A phenylalanine sits in a loop at the tail of the target chain, offering an aromatic ring at one edge of a largely helical site. The target is the beta subunit of glycine--tRNA ligase from Gammaproteobacteria, possibly just one domain of it.

Target sequence: RGLGDVYKRQRLADAEFFFNTDRKRPLVDRLPLLENAIFQQQLGTIKDQTDRITELAGYIAEQIGADVEKSKRAGLLAKCDLMTSMVFEFTDTQGVMGMHYARHDGEAEEVAVALNEQYMPRFAGDELPSRGVSAAVAMADKLDTIVGIFGIGQAPKGSDPFA

Starting minibinder, 89 residues: MTREELEERLREIAERYLENEEEFSEVLDDLAYVLLIMKEFPGETLEEVARIAYRIFRRFAEKYLREYGDNEGYRRKLREVENVLDELE

This is the structural model for those sequences.
């Protein structure tokens, strides 16, 4: 076996270990860890982003007729997988691992699917979110970019980010 | 925040962003993608806000291109945005 085969087996073993280890705690237990992760230097932490997305997803869900409580739950959990060993080592698994971990934790299917679909569309021609809860979170994430990029103490806050 | 306050804030954001091509293009993409999502999941008030924001950002980009014509980065981004707009039609 060549060096490439040994490297592949080591990476797969690492992934299996991370997957098993990550699942020992509910995804939601990672919320406090987001307080220590910087979103952008002047825009606060990923926890700050999470709080804004949670409220905005609830507002958007109401506007589009989606489940408000599930949309807020999905917003709350949306970035938690960034604090898992799997996503830290394999950053392109973000979203997908959040969905799988949420399913393992017993979260509603709509919530779990939204964790993966929050990034859709990722590029022109990509698929759109498949469900209302996913659409609410995806739009909240994208709209937070407008507020978040400029939001040095001046961003709309609370339950009515647009007035 | 009133509608007028929102529009003024969006104009200020757009004006500052014309100095940074990548950040401006990211905002344009996000707004266009929100509008695409809203074709499938319509929300009357939110769609109006997103369309206002998009028109303001596009107008600023077009003004820049008219005044400085040779900025290949902005010209390319405007074409990408127009392609997304064609999908919204």
């Amino acid at each position: 076996r060549g060096l490439g085969d040994v490297y592949k087996r080591q990476r797969l073993a690492d992934a299996e270990f991370f997957f098993n280890t990550d699942r020992k705690r509910p995804l939601v237990d990672r919320l406090p860890l987001l307080e220590n992760a910087i979103f952008q230097q002047q825009l606060g932490t990923i926890k700050d982003q999470t709080d804004r997305i949670t409220e905005l997803a609830g507002y958007i869900a109401e506007q589009i007729g989606a489940d408000v409580e599930k949309s807020k739950r999905a917003g709350l959990l949306a970035k938690c997988d960034l604090m898992t060993s799997m996503v830290f080592e394999f950053t392109d698994t973000q979203g997908v691992m959040g969905m799988h971990y949420a399913r393992h934790d017993g979260e509603a299917e709509e919530v779990a699917v939204a964790l993966n679909e929050q990034y859709m569309p990722r590029f022109a021609g990509d698929e759109l979110p498949s469900r209302g809860v996913s659409a609410a979170v995806a739009m909240a994430d994208k709209l937070d970019t407008i507020v978040g990029i400029f939001g040095i103490g001046q961003a709309p806050k609370g339950s009515d980010p647009f007035a | 925040m009133t509608r007028e306050e929102l529009e003024e804030r969006l104009r200020e954001i757009a004006e500052r962003y014309l100095e940074n091509e990548e950040e401006f293009s990211e905002v344009l993409d996000d707004l266009a993608y929100v509008l695409l999502i809203m074709k499938e999941f319509p929300g009357e008030t939110l769609e109006e806000v997103a369309r206002i924001a998009y028109r303001i950002f596009r107008r600023f980009a077009e003004k820049y291109l008219r005044e400085y014509g040779d900025n290949e980065g902005y010209r390319r981004k405007l074409r990408e945005v127009e392609n997304v707009l064609d999908e919204l039609e």

All structures here are predicted, and every change in binding is a model's estimate rather than a measurement. Initially, binder helix 1 lies against target I146, I149, F150 and F162, helix 2 covers the area around target P121, M139 and K142, and helix 3 reaches target I60 and F162. Each round modifies the baseline, the best design so far, and all replacements are in the binder.

## Round 1: V34 and I37

What happens when helix 2 receives V34I and I37G together?

Predicted affinity decreases sharply. In the baseline, V34 rests against target M139, K142 and L143, and I37 against target P121, P129, A135 and M139. The variant cannot be placed reliably. Glycine removes a side chain and may loosen the helix, while isoleucine may crowd its neighbours, but the effects cannot be separated.

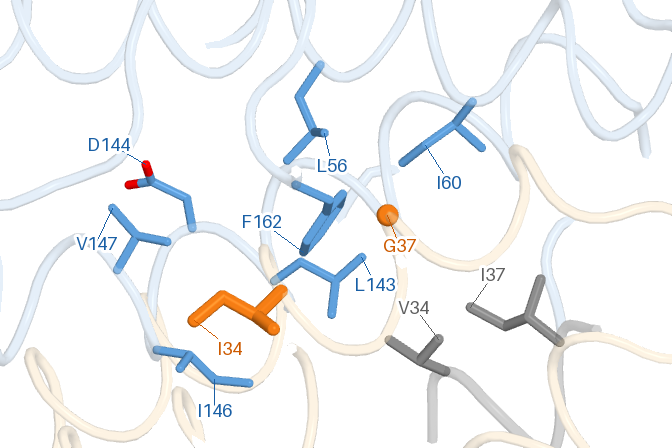
V34I and I37G are overlaid on the earlier pose, with old side chains gray, new ones orange and target residues, including I60, L143 and I146, blue. Dashes in these pictures mark polar contacts in a single prediction; the discussion ignores those that don't recur across predictions.

## Round 2: L36

How does L36F, also in helix 2, fare?

It brings a large decrease in predicted affinity. The leucine only grazes target L128, yet with phenylalanine no dependable binding arrangement emerges. So marginal a contact does not explain the loss.

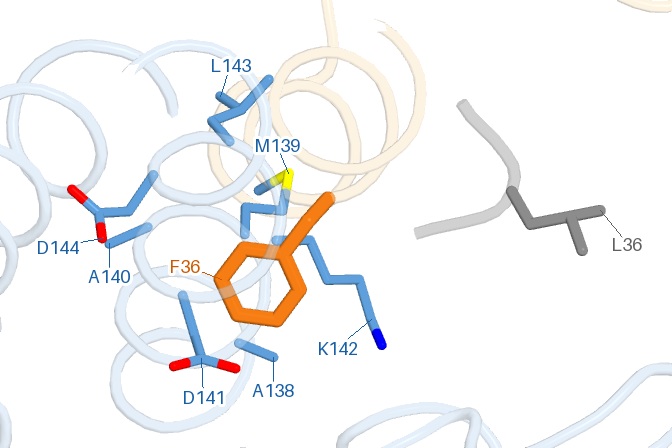
L36F is overlaid on the earlier pose, with target M139, K142 and L143.

## Round 3: Y33 and P42

What follows from pairing Y33Q in helix 2 with P42I in the next loop?

Predicted affinity decreases steeply, and the binder's placement becomes uncertain. Y33 ordinarily touches target P121, F123, A124 and K142 and hydrogen-bonds to the A124 backbone, while P42 brushes target Q63 and I64. Either the new glutamine or the loss of a loop-stiffening proline could be responsible.

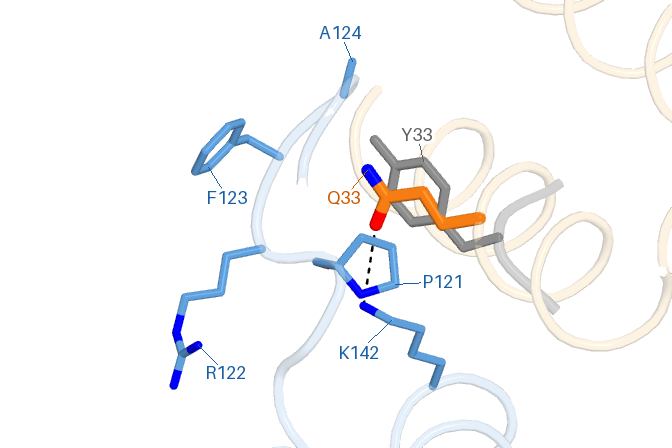
Y33Q is shown with target P121, F123, A124 and K142.

## Round 4: I13

Does I13F in helix 1 make a difference?

Predicted affinity is essentially unchanged, so the baseline stays. Isoleucine contacts target I146 and F150, whereas the ring meets T145 and I149, apparently an even exchange.

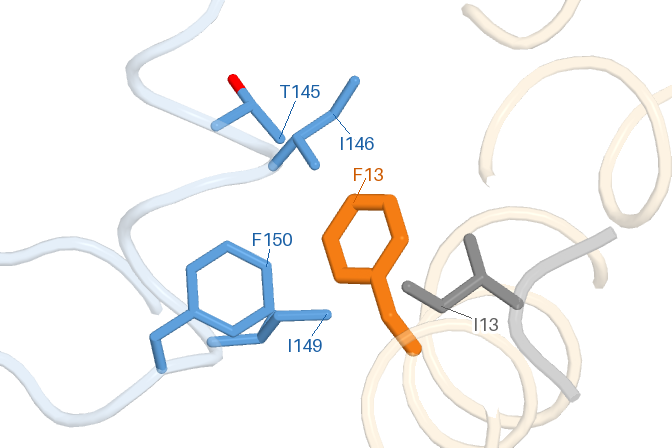
I13F appears beside target T145, I146, I149 and F150.

## Round 5: L46

What does L46K do in helix 3?

It greatly decreases predicted affinity. Leucine nestles among target I60, M139 and F162, and the lysine variant yields no convincing complex. Burying a charge among these nonpolar groups is probably too costly.

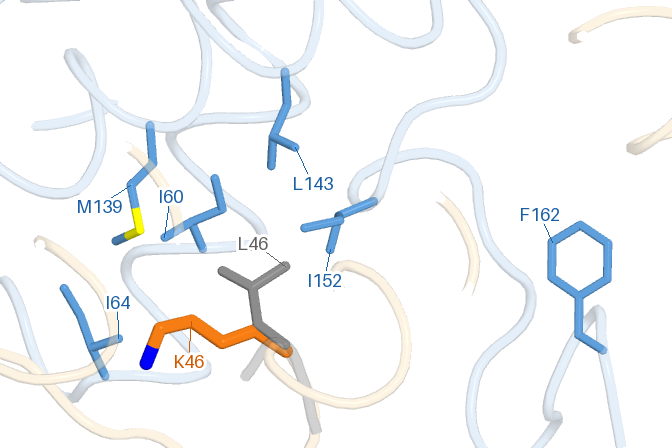
L46K is drawn with target I60, M139, L143 and F162.

## Round 6: F41

How does the design respond to F41M, in the loop after helix 2?

The decrease in predicted affinity is large. Phenylalanine fits against target I64, R131, G132 and A135, while methionine leaves the docking in doubt. A flat, rigid ring may cover the small glycine and alanine better than a flexible chain can.

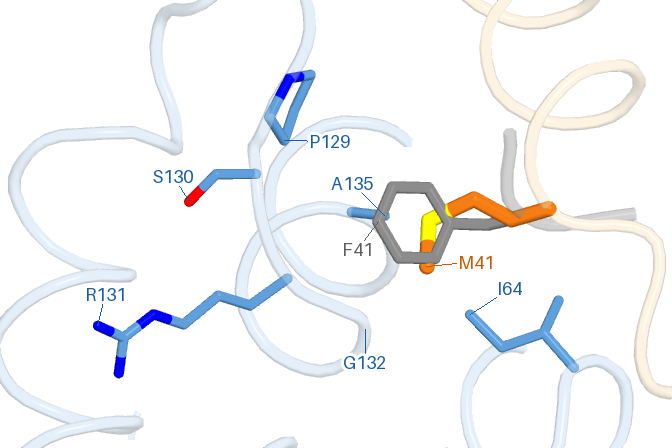
F41M is shown near target I64, R131, G132 and A135.

## Round 7: T45

What is the effect of T45K in helix 3?

Predicted affinity increases, and T45K enters the baseline. Threonine only skims target Y59 and Q63, but lysine forms a salt bridge with target D160. Its reach and a complementary charge probably account for the gain.

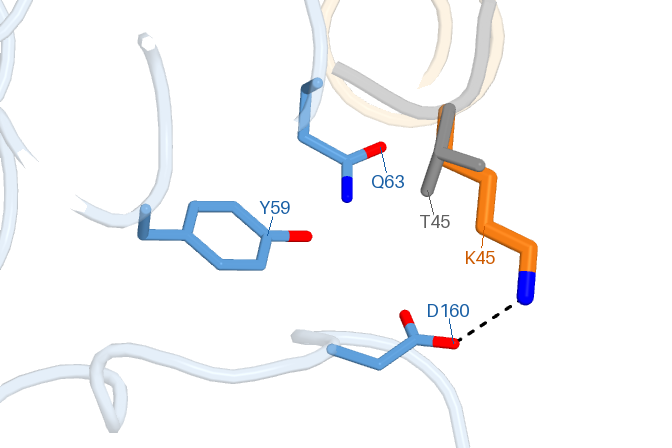
T45K appears with target Y59, Q63 and D160.

## Round 8: R9

Where does R9F in helix 1 lead?

Predicted affinity decreases. Arginine lies against target F150, whereas phenylalanine meets V147, Q154, A155 and P156, and the binder shifts. Binder R16, Y17 and D30 pick up target I152, F150 and I146 respectively, while Y17 leaves target I149. The new contacts do not seem to add up to a better fit.

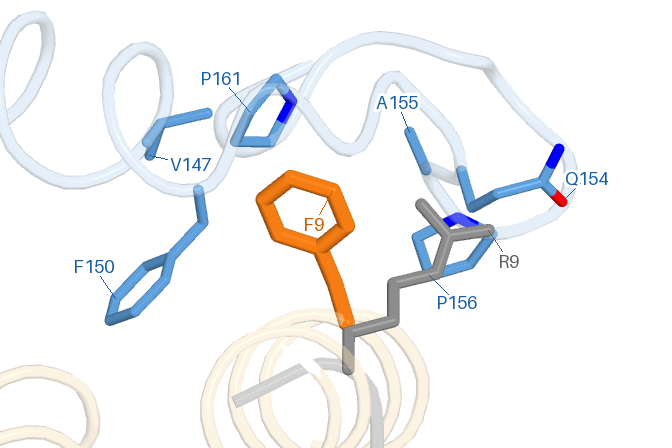
R9F is drawn among target V147, F150, Q154 and P156.

## Round 9: M38

What comes of M38K in helix 2?

Predicted affinity decreases drastically, with no trustworthy placement for the binder. M38 normally leans on target M139, so lysine probably brings an unpartnered charge into a hydrophobic region.

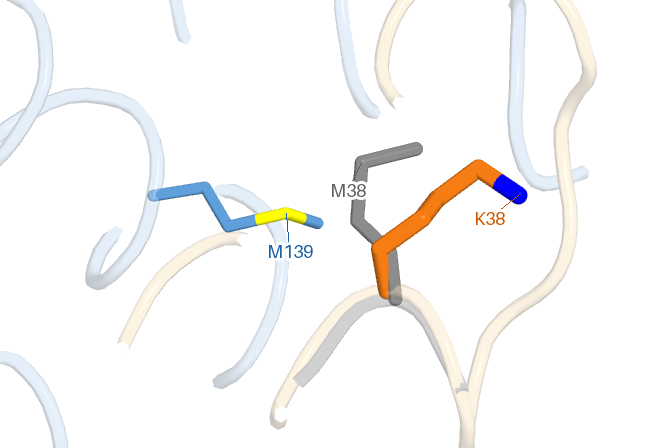
M38K is shown beside target M139.

## Round 10: R9 and L31

How do R9L in helix 1 and L31V in helix 2 perform together?

The pair decreases predicted affinity. Position 9 gives up target F150 without finding a lasting partner, and the shorter valine at 31 scarcely reaches target I146, which leucine covers. Either loss could matter.

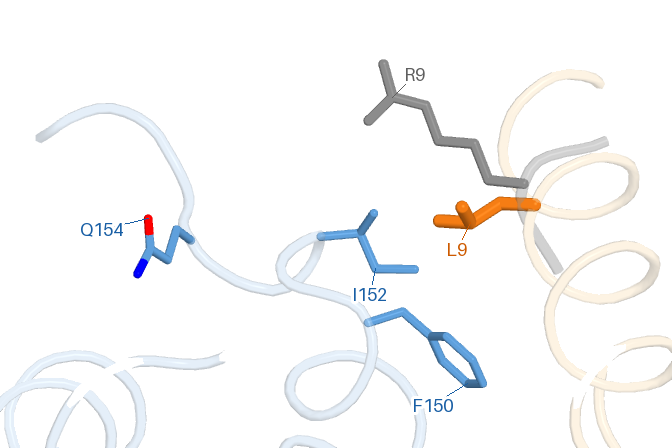
R9L appears with target F150, I152 and Q154.

## Round 11: V49

Does V49A in helix 3 change the prediction?

Yes, predicted affinity decreases. Both side chains touch target F162, and binder L46 gains a contact with target Q63. Alanine presumably covers less of the F162 ring, even though the contact survives.

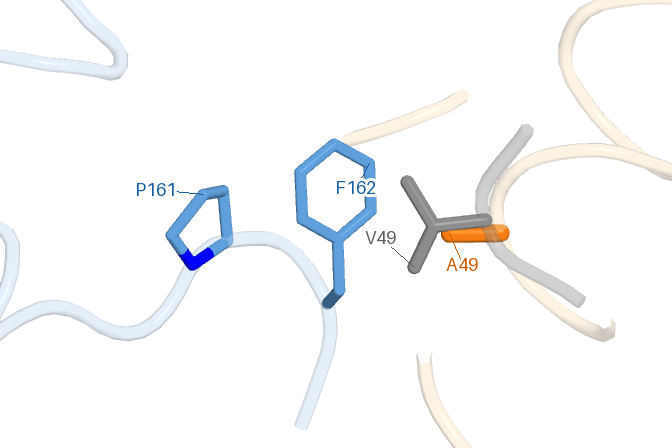
V49A is drawn next to target P161 and F162.

## Round 12: I13

What happens with the polar replacement I13N in helix 1?

Predicted affinity increases greatly, and I13N joins T45K in the baseline. Where isoleucine presses against target I146 and F150, asparagine hydrogen-bonds to the backbone of I146 and V147. Binder L6 also gains target V147 and binder L10 gains I146 and V147, although binder Y17 loses target I149. The amide probably satisfies backbone groups that neither isoleucine nor phenylalanine can.

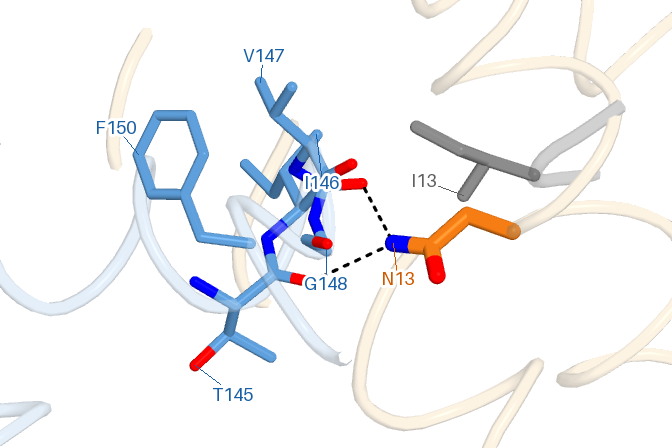
I13N is shown with target I146, V147 and F150.

## Round 13: L36

What does L36W bring to helix 2?

Predicted affinity holds about level, and the replacement is not kept. Tryptophan trades a faint touch on target L128 for contact with A124, and binder M1 gains target P161. Although the baseline differs from round 2, this tolerance suggests that bulk alone does not explain the L36F result.

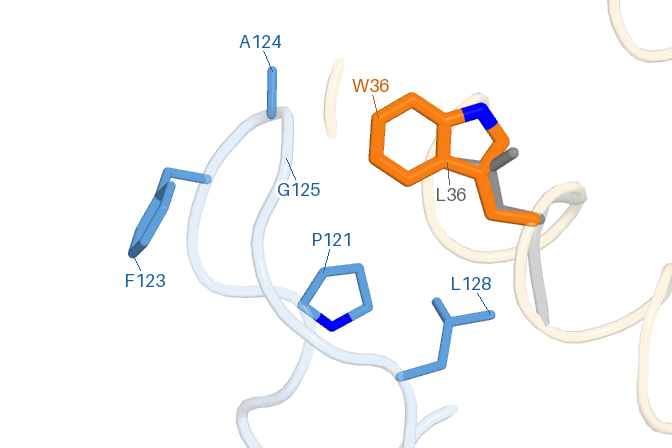
L36W appears near target F123, A124 and L128.

## Round 14: L46

How does L46Q, an uncharged replacement in helix 3, turn out?

There is a steep decrease in predicted affinity. In this baseline, leucine contacts target Y59, I60 and Q63, while glutamine sits against I60 and L143. As with lysine, a polar tip seems ill suited to these hydrocarbon neighbours.

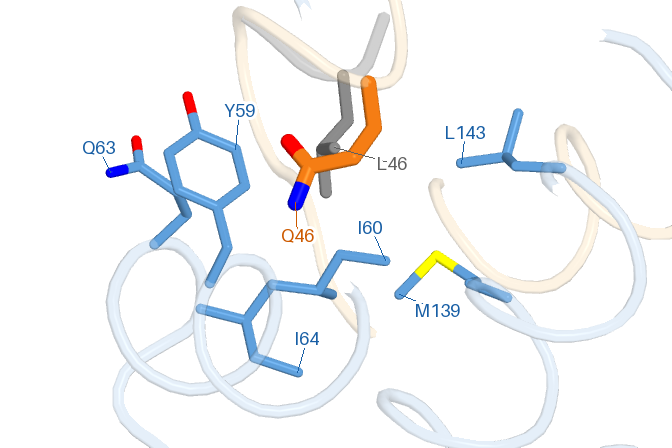
L46Q is drawn with target Y59, I60, Q63 and L143.

## Round 15: L46

And what about L46I at the same position?

Predicted affinity hardly moves, so leucine stays. Isoleucine retains target Y59 and I60 and exchanges Q63 for L143, while binder M38 loses target M139. Hydrophobic character appears to matter more here than exact branching.

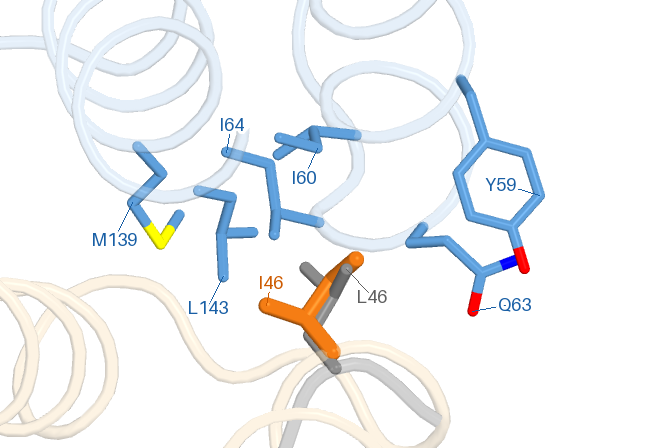
L46I is shown among target Y59, I60, M139 and L143.

## Round 16: L6

What results from L6M in helix 1?

Predicted affinity decreases. Leucine rests on target V147, whereas methionine only glances off F162. The branched side chain probably fills the space beside V147 more snugly.

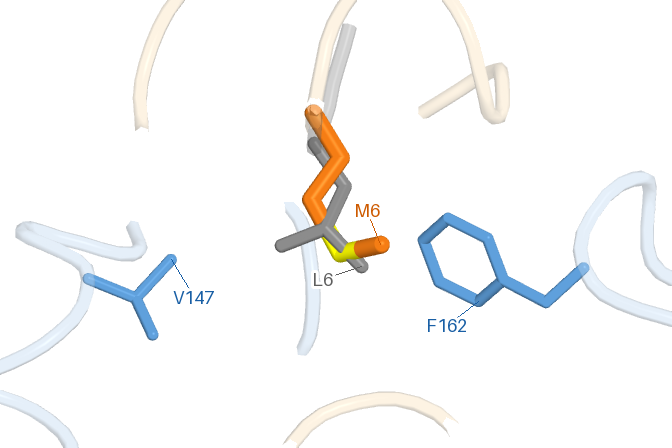
L6M appears with target V147 and F162.

## Round 17: M1 and L10

How do M1I at the binder's N terminus and L10Y in helix 1 combine?

Together they decrease predicted affinity severely. Position 1 loses its backbone hydrogen bond to the backbone of target A163 and has no stable contact left. Tyrosine at 10 keeps target V147 but loses I146. The larger ring might displace helix 1, though neither replacement is tested alone.

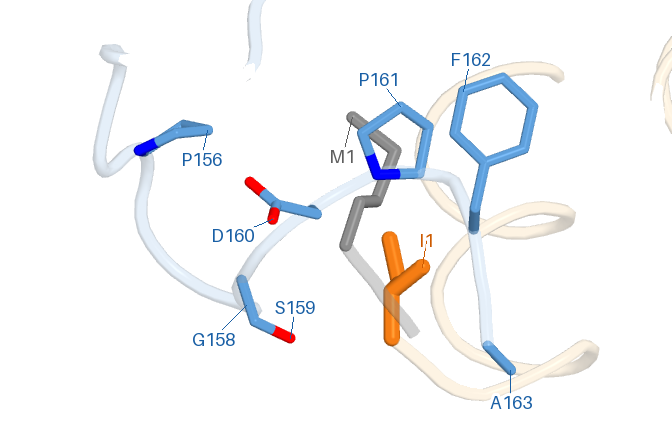
M1I is drawn with target P161, F162 and A163.

## Round 18: Y33 and E47

What happens when Y33G in helix 2 accompanies E47L in helix 3?

Predicted affinity increases, and both are kept. Glycine surrenders tyrosine's packing and its hydrogen bond to target A124, barely reaching P121 and K142. Binder D30 gains a salt bridge with target K142, while binder M38 loses target M139. Position 47 has no persistent target contact before or after. Removing the ring may let K142 pair with D30, or leucine may stabilize the binder itself, so neither earns sole credit.

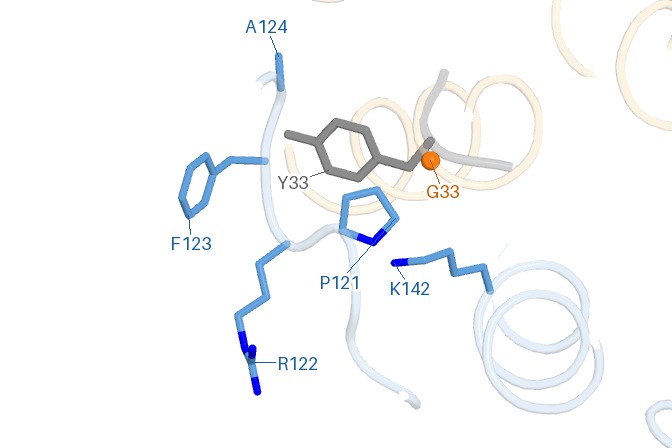
Y33G is shown with target P121, F123, A124 and K142.

## The resulting design

The best design overall comes from round 18 and carries I13N, Y33G, T45K and E47L. Its predicted affinity is far higher than at the start, and its interface is modelled with confidence.

Final sequence: MTREELEERLRENAERYLENEEEFSEVLDDLAGVLLIMKEFPGEKLLEVARIAYRIFRRFAEKYLREYGDNEGYRRKLREVENVLDELE

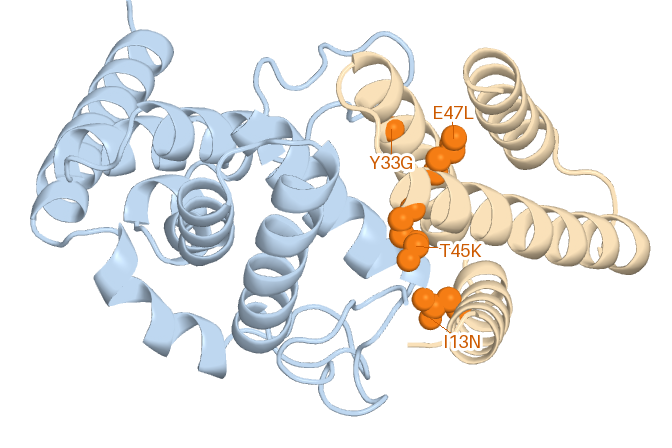
The final complex has the target in pale blue and the binder in pale orange, with side chains that differ from the start as orange spheres.

What does this target want from a binder?

The predictions favor a hydrophobic centre. Binder V34 and I37 cover the area around target M139, and aromatic F41 lies against target G132 and A135. Position 46 suits leucine or isoleucine beside target I60, and position 49 does better with valine than alanine on target F162. Binder leucines 6, 10 and 31 cover the patch formed by target I146 and V147, though only L6 is tested alone.

Polar groups are favored where they have specific partners: binder N13 with the backbone of target I146 and V147, and binder K45 with target D160. The model also pairs binder D30 with target K142, and the backbone of binder M1 with target A163. Tyrosine at 33 is dispensable, at least when glycine replaces it alongside E47L.

The predictions argue against lysine at binder position 38 or 46, glutamine at 46, methionine at 6 or 41, and phenylalanine at 9 or 36. None of the added aromatic rings improves predicted affinity, even when they make new contacts.